The target is a bacterial sensory transduction regulator from Corynebacterium.

Target sequence: MSWTHNVAESDPTPVTLSRVEAIFRKNNVECEVDEGGLSTWIQGYFSFFQLLGEKNLVFSVRRENSELDISKLPIVKEWANIRNSRGTVGTCAYEVADGTIRFTVAHAIPVIFGATDQQLEEWILTGTALLVEHLETLNEMLGLAEAGWIRP

Starting minibinder sequence: SFFLKFNEEQLEEYEEFLEEFFEEFLEVRRRVDDDDDDDDSDEAFYMQIILNAMLQTYLRIKRNL

Modelled complex:
């Protein structure tokens, strides 16, 4: 079988939230842009994108009820340990305050050197899907614990 | 491909940005420790999440160097 290595790639250009917005709109995903960043919904999860110093594209996903009673702490700790140990896309974070647990899943992409449209689209669409997978795992673990299938 | 690859110079440049962000985080933490309001506490939490995500990415890139 013969194939070519000269698949054309455009030159990397600076990453902006307008480019992120264009990617979401191309994929029929509505989004809002304001001074703070870009917000949208991915598979029913709220997602937020920021550019830090034009050098780092940071984005997160969260569920509507992203605060849990402190009794769920053993499950959240196990979830974070398992998901973070895999070395995949996304960091699972939690904090305990005032008897509740706050949690989120976030990813950071260095964009200091720009990105092609193809790179940026792959990073955003695949990246958000992988972040959602972390939350789907947490939801499953919480449901199994409530049903008595796993220990809190 | 999907995974970022940096040469040593690029990694050093990202590392410098990470260090600058860490110093900003420490300054916010000092404001929280000095009895600042709830807005500073929320800012510190958010910055810690970002820092953890950036560190994870940095370590992954460094591992592939």
């Amino acid at each position: 079988m013969s194939w070519t290595h000269n698949v054309a790639e455009s030159d990397p250009t600076p990453v902006t939230l307008s480019r992120v917005e264009a990617i979401f709109r191309k994929n029929n995903v509505e989004c809002e842009v304001d001074e703070g960043g870009l917000s949208t919904w991915i598979q029913g999860y709220f997602s937020f994108f920021q550019l830090l110093g034009e050098k780092n594209l940071v984005f997160s996903v969260r569920r509507e009820n992203s605060e849990l009673d402190i009794s769920k702490l053993p499950i959240v700790k196990e979830w974070a340990n398992i998901r973070n140990s895999r070395g995949t896309v996304g960091t699972c974070a939690y904090e305990v305050a005032d008897g509740t647990i706050r949690f989120t899943v976030a990813h950071a992409i260095p964009v200091i050197f720009g990105a092609t449209d193809q790179q940026l689209e792959e990073w955003i669409l695949t990246g958000t899907a992988l972040l959602v997978e972390h939350l789907e795992t947490l939801n499953e673990m919480l449901g199994l614990a409530e049903a008595g299938w796993i220990r809190p | 491909s999907f995974f970022l690859k940096f040469n040593e110079e690029q990694l050093e440049e990202y590392e410098e940005f990470l260090e600058e962000f860490f110093e900003e985080f420490l300054e916010v933490r000092r404001r929280v420790d000095d009895d600042d309001d709830d807005d500073d506490s929320d800012e510190a939490f958010y910055m810690q999440i970002i820092l953890n995500a950036m560190l994870q990415t940095y370590l992954r890139i460094k591992r592939n160097l």

All structures and outcomes described here are computed, and none rests on a binding measurement.

## Variant 1

F6L/E13D/F17W is predicted to destabilize the complex relative to the starting design, which remains the parent sequence. In the binder's N-terminal loop, L6 keeps target F113 but loses P110. In helix 1, the shorter D13 gives up target F113 and only grazes I112, while W17 retains the partners of F17. Reduced packing along target P110–F113 may explain the loss.

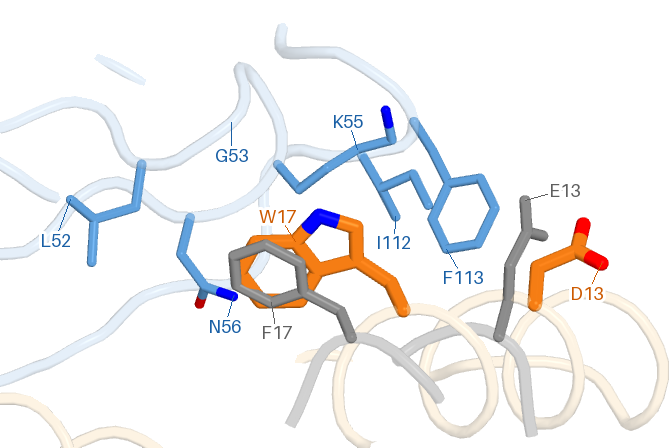
F17W and E13D near target L52, K55, N56, I112 and F113, with old side chains gray, new ones orange and target residues blue. In every panel, a dashed line is a polar contact in that particular model; the discussion ignores those that don't recur across predictions.

## Variant 2

F45W/I49V helps predicted binding and becomes the parent sequence. Both positions lie in helix 2, facing target strands. W45 keeps target Y94, E95 and R102 and adds A93, which the smaller V49 relinquishes while staying on T104. The larger ring and smaller neighbor may fit this surface better as a pair.

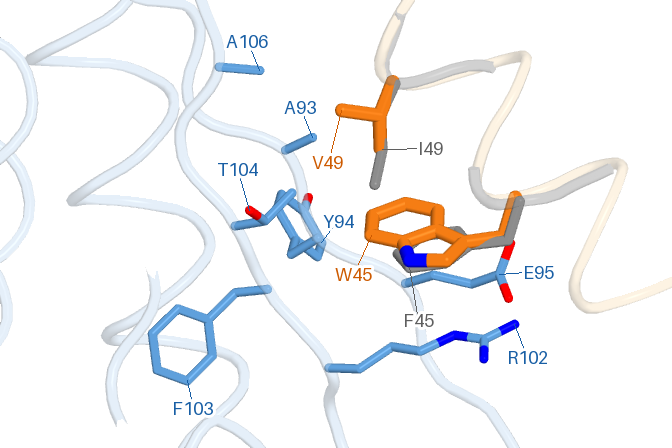
F45W and I49V beside target A93, Y94, E95, R102 and T104.

## Variant 3

S1D/A53L/T57S is a predicted loss for binding and is discarded. In helix 2, L53 adds target T91 and A108, but neighboring M54 loses its hold on A108, which suggests crowding. S57 preserves the hydrogen bond of T57 to the target A108 backbone, and D1 makes only marginal contact.

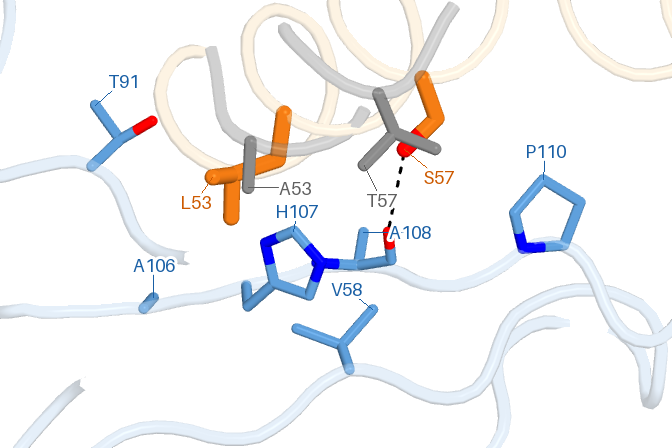
A53L and T57S with target T91, A106, H107, A108 and P110.

## Variant 4

F6Y/F17R is flagged for a predicted affinity loss and is not retained. Y6 adds a hydrogen bond to the target P110 backbone. R17, however, abandons target L52 and N56 and brings a positive charge close to K55. Lost aromatic packing and repulsion probably outweigh the new bonds, which include a salt bridge from binder E13 to target K55.

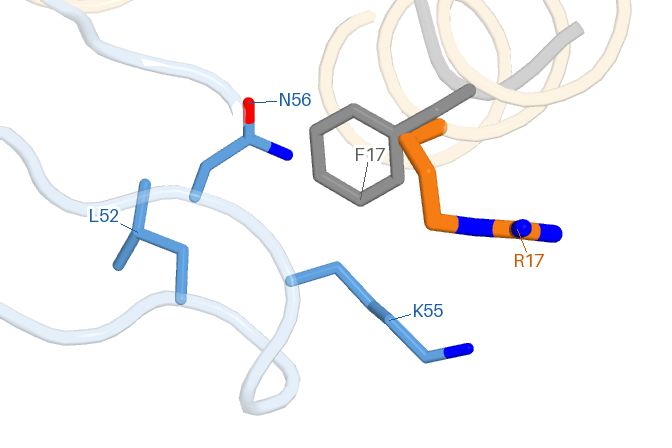
F17R beside target L52, K55 and N56.

## Variant 5

F2L/F6Y leaves the predicted stability of the complex about unchanged, so the parent sequence stands. L2 keeps most partners of F2 but loses target G127 and the backbone hydrogen bond to W123. Y6 bonds to the target P110 backbone but no longer packs against F113. These changes may offset one another.

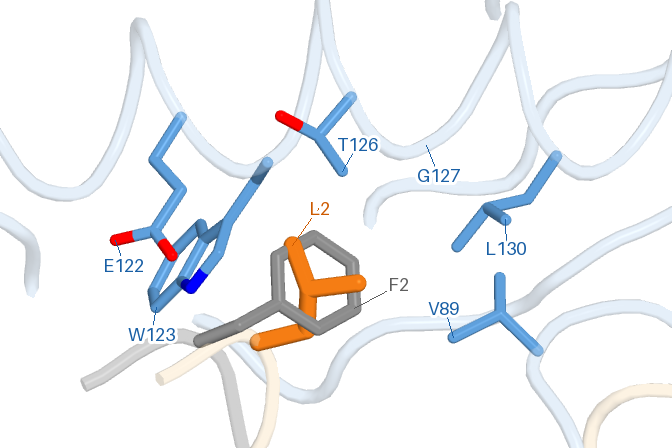
F2L among target V89, E122, W123, T126 and G127.

## Variant 6

F3H/L4P/N52R improves predicted binding and is carried forward. In helix 2, N52 only brushes target T91, whereas the longer R52 packs against it and hydrogen bonds to the C92 backbone. P4 keeps target P110 and W123 and may stiffen the binder's loop. H3 loses target V89, and F2 loses E122 and W123, so the gain comes despite thinner loop contacts and cannot be assigned to one mutation.

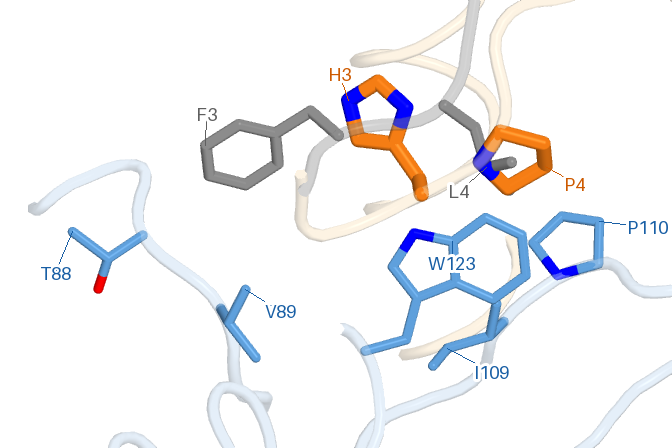
L4P and F3H near target V89, P110 and W123.

## Variant 7

S1A/Y46F makes little difference to predicted binding and is not adopted. Residue 1 skims target E122 and W123 in either form. Removing the hydroxyl at position 46 in helix 2 ends both the hydrogen bond and the packing with target Q50, so that interaction appears dispensable.

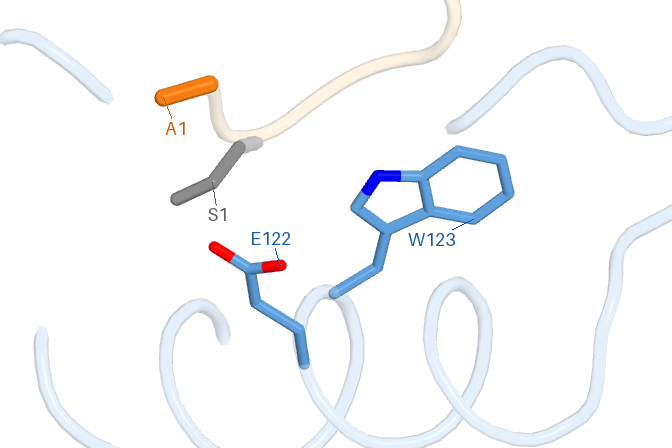
S1A next to target E122 and W123.

## Variant 8

P4R/Y14D/Q56N carries a large predicted affinity loss and is rejected. R4 loses target P110 and W123, and D14 in helix 1 loses target N56 and P110. Binder N56 preserves the hydrogen bond to target T91. The binder shifts on the target, and F6 comes away from P110 and F113. Placing charges where rings covered a nonpolar patch is the likely cause.

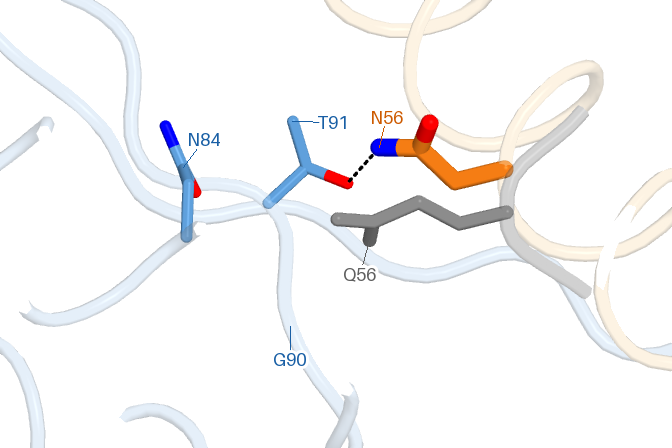
Q56N with target N84, G90 and T91.

## Variant 9

I50L/I61G destabilizes the modelled complex and is dropped. In helix 2, L50 keeps target V58 but loses L52, and G61 has no side chain to rest on target P110. Both mutations remove hydrophobic packing, and glycine may also weaken the helix.

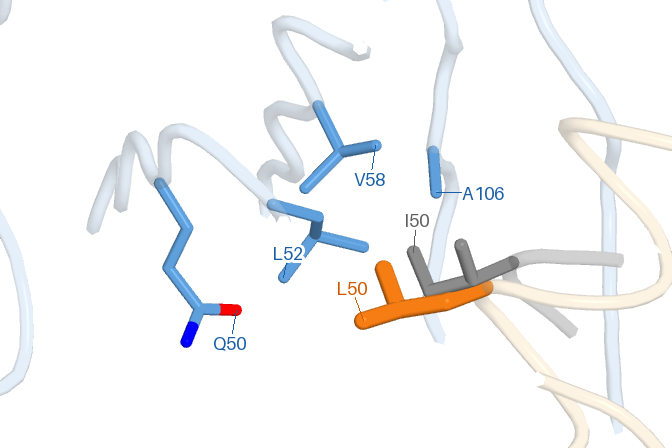
I50L near target L52 and V58.

## Variant 10

H3F neither helps nor hurts predicted binding, and H3 stays. The phenylalanine packs against target V89 and H107, whereas histidine only grazes W123. The added contact brings no evident benefit, suggesting that position 3 contributes little.

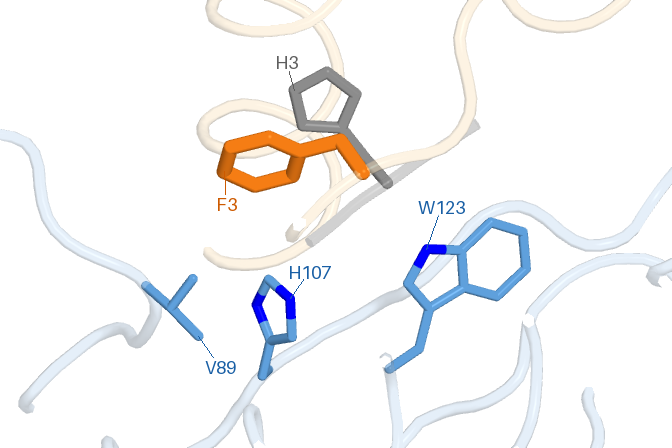
H3F with target V89, H107 and W123.

## Variant 11

F2L alone is a predicted gain for binding and enters the parent sequence. Like F2, L2 touches target V89 and T126, but it trades L130 for E122 and W123 and forms a backbone hydrogen bond to H107. The smaller side chain may let the loop settle closer. The same mutation brought no net gain in variant 5, so its value appears to depend on the neighboring residues.

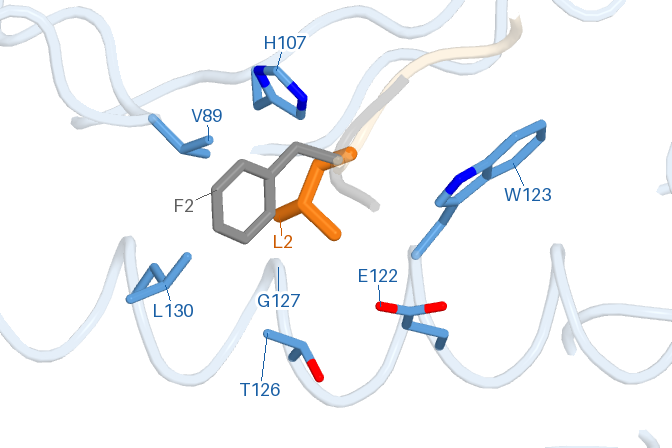
F2L among target V89, H107, E122, W123, T126 and L130.

## Variant 12

P4L/R60Y is flagged for lower predicted affinity and is set aside. L4 keeps the partners of P4, but binder S1 and L2 lose their backbone hydrogen bonds to the target, consistent with a looser loop. In helix 2, Y60 rests on target T88 without the bonds that R60 makes to the G87 and T88 backbone. Either mutation could be responsible.

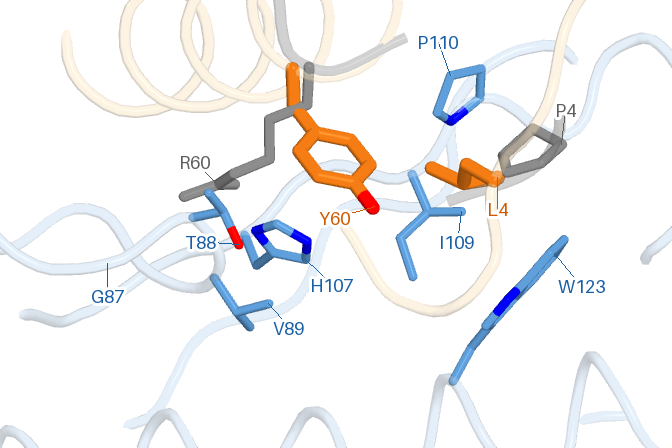
P4L and R60Y near target G87, T88, P110 and W123.

## Variant 13

F6Y/D42R is predicted to stabilize the complex and becomes the parent sequence. Y6 keeps its ring against target P110 and F113 and hydrogen bonds to the backbone of both P110 and I112. In helix 2, D42 forms a salt bridge with target R102 but lies near the like-charged E95. R42 instead packs against R102, despite their shared charge. The tyrosine bonds are a plausible source of the gain, although F6Y is never tested alone.

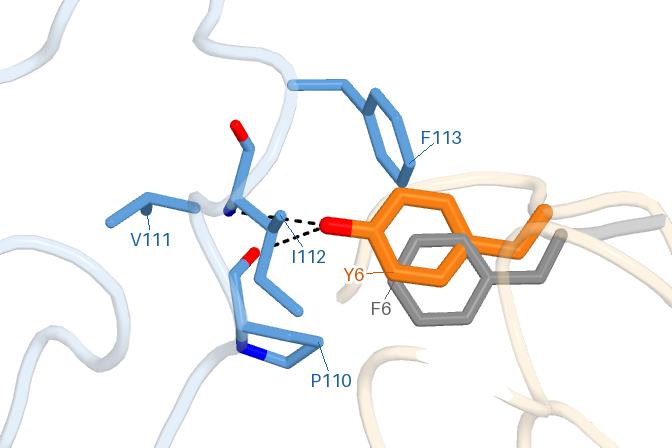
F6Y along target P110, V111, I112 and F113.

## Variant 14

H3F/F21Y/R60M has no clear effect on predicted binding and is not kept. F3 makes only slight contact, and Y21 in helix 1 packs against target L52 as F21 does. M60 rests on target T88 but loses V89 and the arginine's hydrogen bonds, perhaps offset by new bonds from binder S1 and Q56.

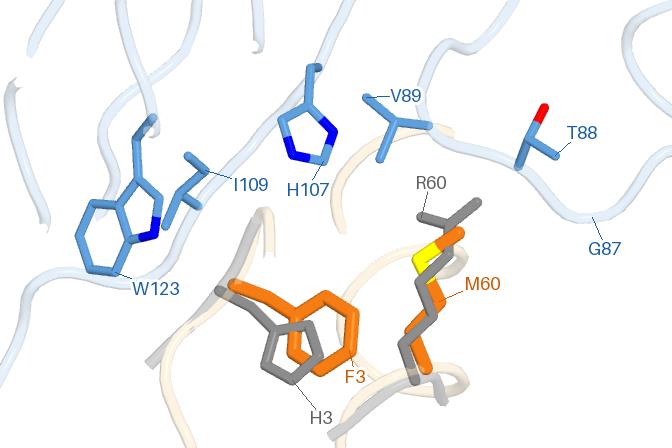
R60M and H3F near target G87, T88, V89, I109 and W123.

## Variant 15

F21L/R52F/R60M is a loss for predicted binding, and the parent sequence stands. L21 no longer reaches target L52. F52 cannot hydrogen bond to the target C92 backbone and only brushes T91, while M60 makes no lasting contact. Because variant 14 tolerates R60M, positions 21 and 52 are the likelier causes.

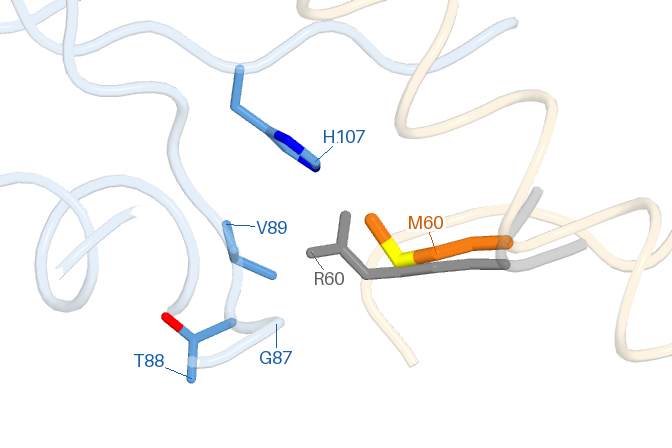
R60M beside target G87, T88 and V89.

## Variant 16

E8A/R60M registers no clear change in predicted affinity and is not adopted. Position 8 in helix 1 has no steady target partner in either form. M60 only grazes target G87 and T88, while binder Q56 gains a bond to the T88 backbone. The hydrogen bonds of R60 again appear replaceable.

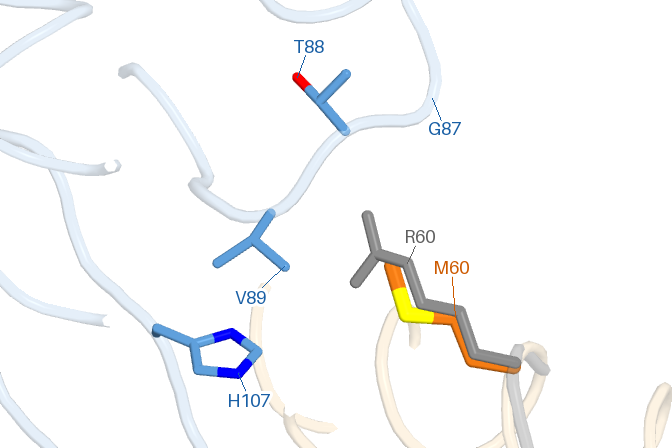
R60M with target G87, T88, V89 and H107.

## Variant 17

Y14F/R42Q destabilizes the predicted complex and is discarded. F14 still packs against target P110 but loses I112 and, lacking a hydroxyl, the hydrogen bond to target N56. Q42 barely reaches target R102. Binder L2 and Y6 also lose bonds, to target H107 and I112 respectively, so Y14 may help position the N-terminal loop.

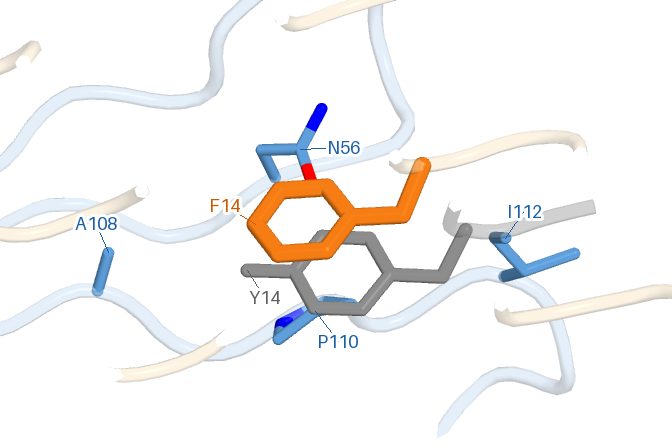
Y14F among target N56, A108, P110 and I112.

## Variant 18

R42E/R52T neither raises nor lowers predicted binding and is not retained. E42 packs against target R102 much as R42 does, suggesting that reach matters more than charge here. T52 keeps target T91 but loses the bond to the C92 backbone. Added packing by binder W45 and V49 may compensate.

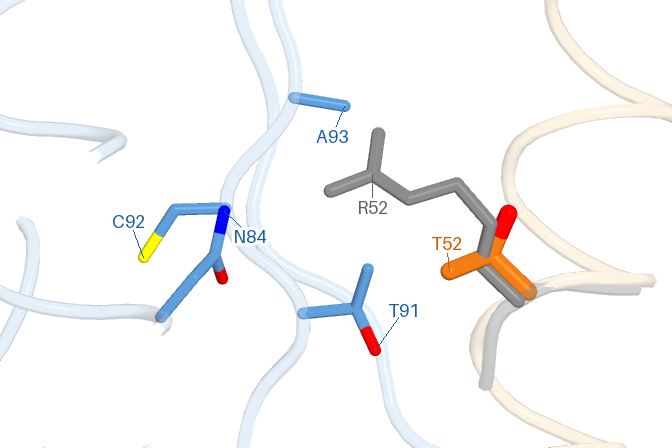
R52T near target T91, C92 and A93.

## Variant 19

R63A is neutral for predicted binding, and R63 stays. Near the end of helix 2, neither side chain makes steady contact with the target, consistent with the lack of effect.

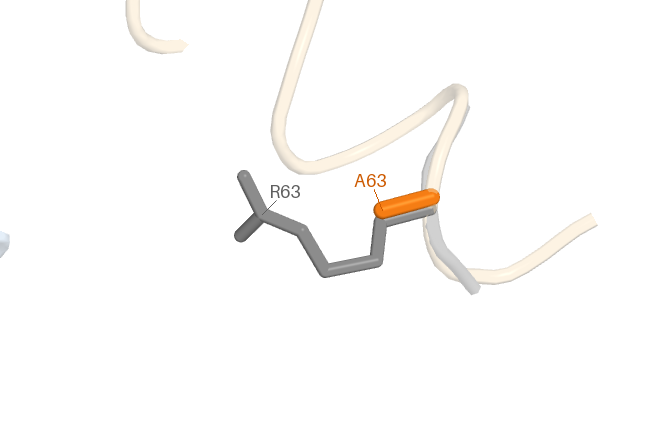
R63A, with no target residue close enough to be drawn.

## Final design and target preferences

The best design is variant 13, which carries F2L/F3H/L4P/F6Y/D42R/F45W/I49V/N52R and is predicted to bind far better than the starting design, with a confidently modelled interface.

Final sequence: SLHPKYNEEQLEEYEEFLEEFFEEFLEVRRRVDDDDDDDDSREAWYMQVILRAMLQTYLRIKRNL

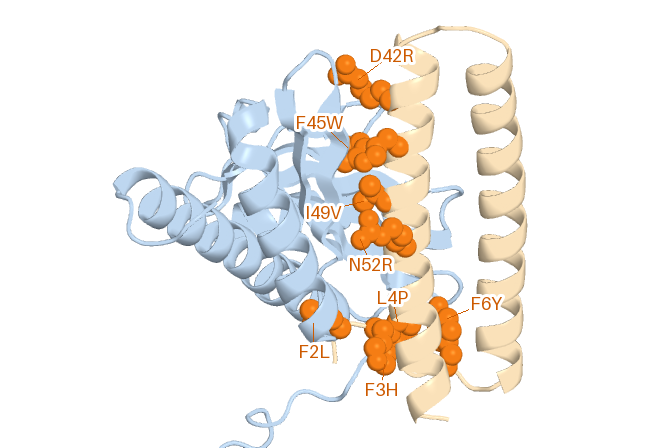
The final complex, with the target pale blue, the binder pale orange and side chains that differ from the start as orange spheres.

The predictions favor close packing around target P110–F113 and W123. Binder L2 and P4 supply compact nonpolar side chains, I61 covers target P110, and Y6 and Y14 combine aromatic packing with hydrogen bonds. Along the target strands, they favor aromatic rings at binder positions 17 and 21 and isoleucine at 50, all against target L52, together with W45 and V49 near target A93. Small A53 and the hydrogen bonds from Q56 to target T91 and from T57 to the target A108 backbone complete this face, although their individual contributions are not isolated.

Position 42 accepts a long side chain of either charge, and position 52 accepts arginine or threonine. Positions 1, 3, 8, 46, 60 and 63 tolerate at least some substitution. Judging from variants with several mutations, the predictions disfavor charges at 4, 14 and 17, loss of the Y14 hydroxyl, bulky hydrophobic residues at 52 and 53, and smaller side chains at 21 and 61.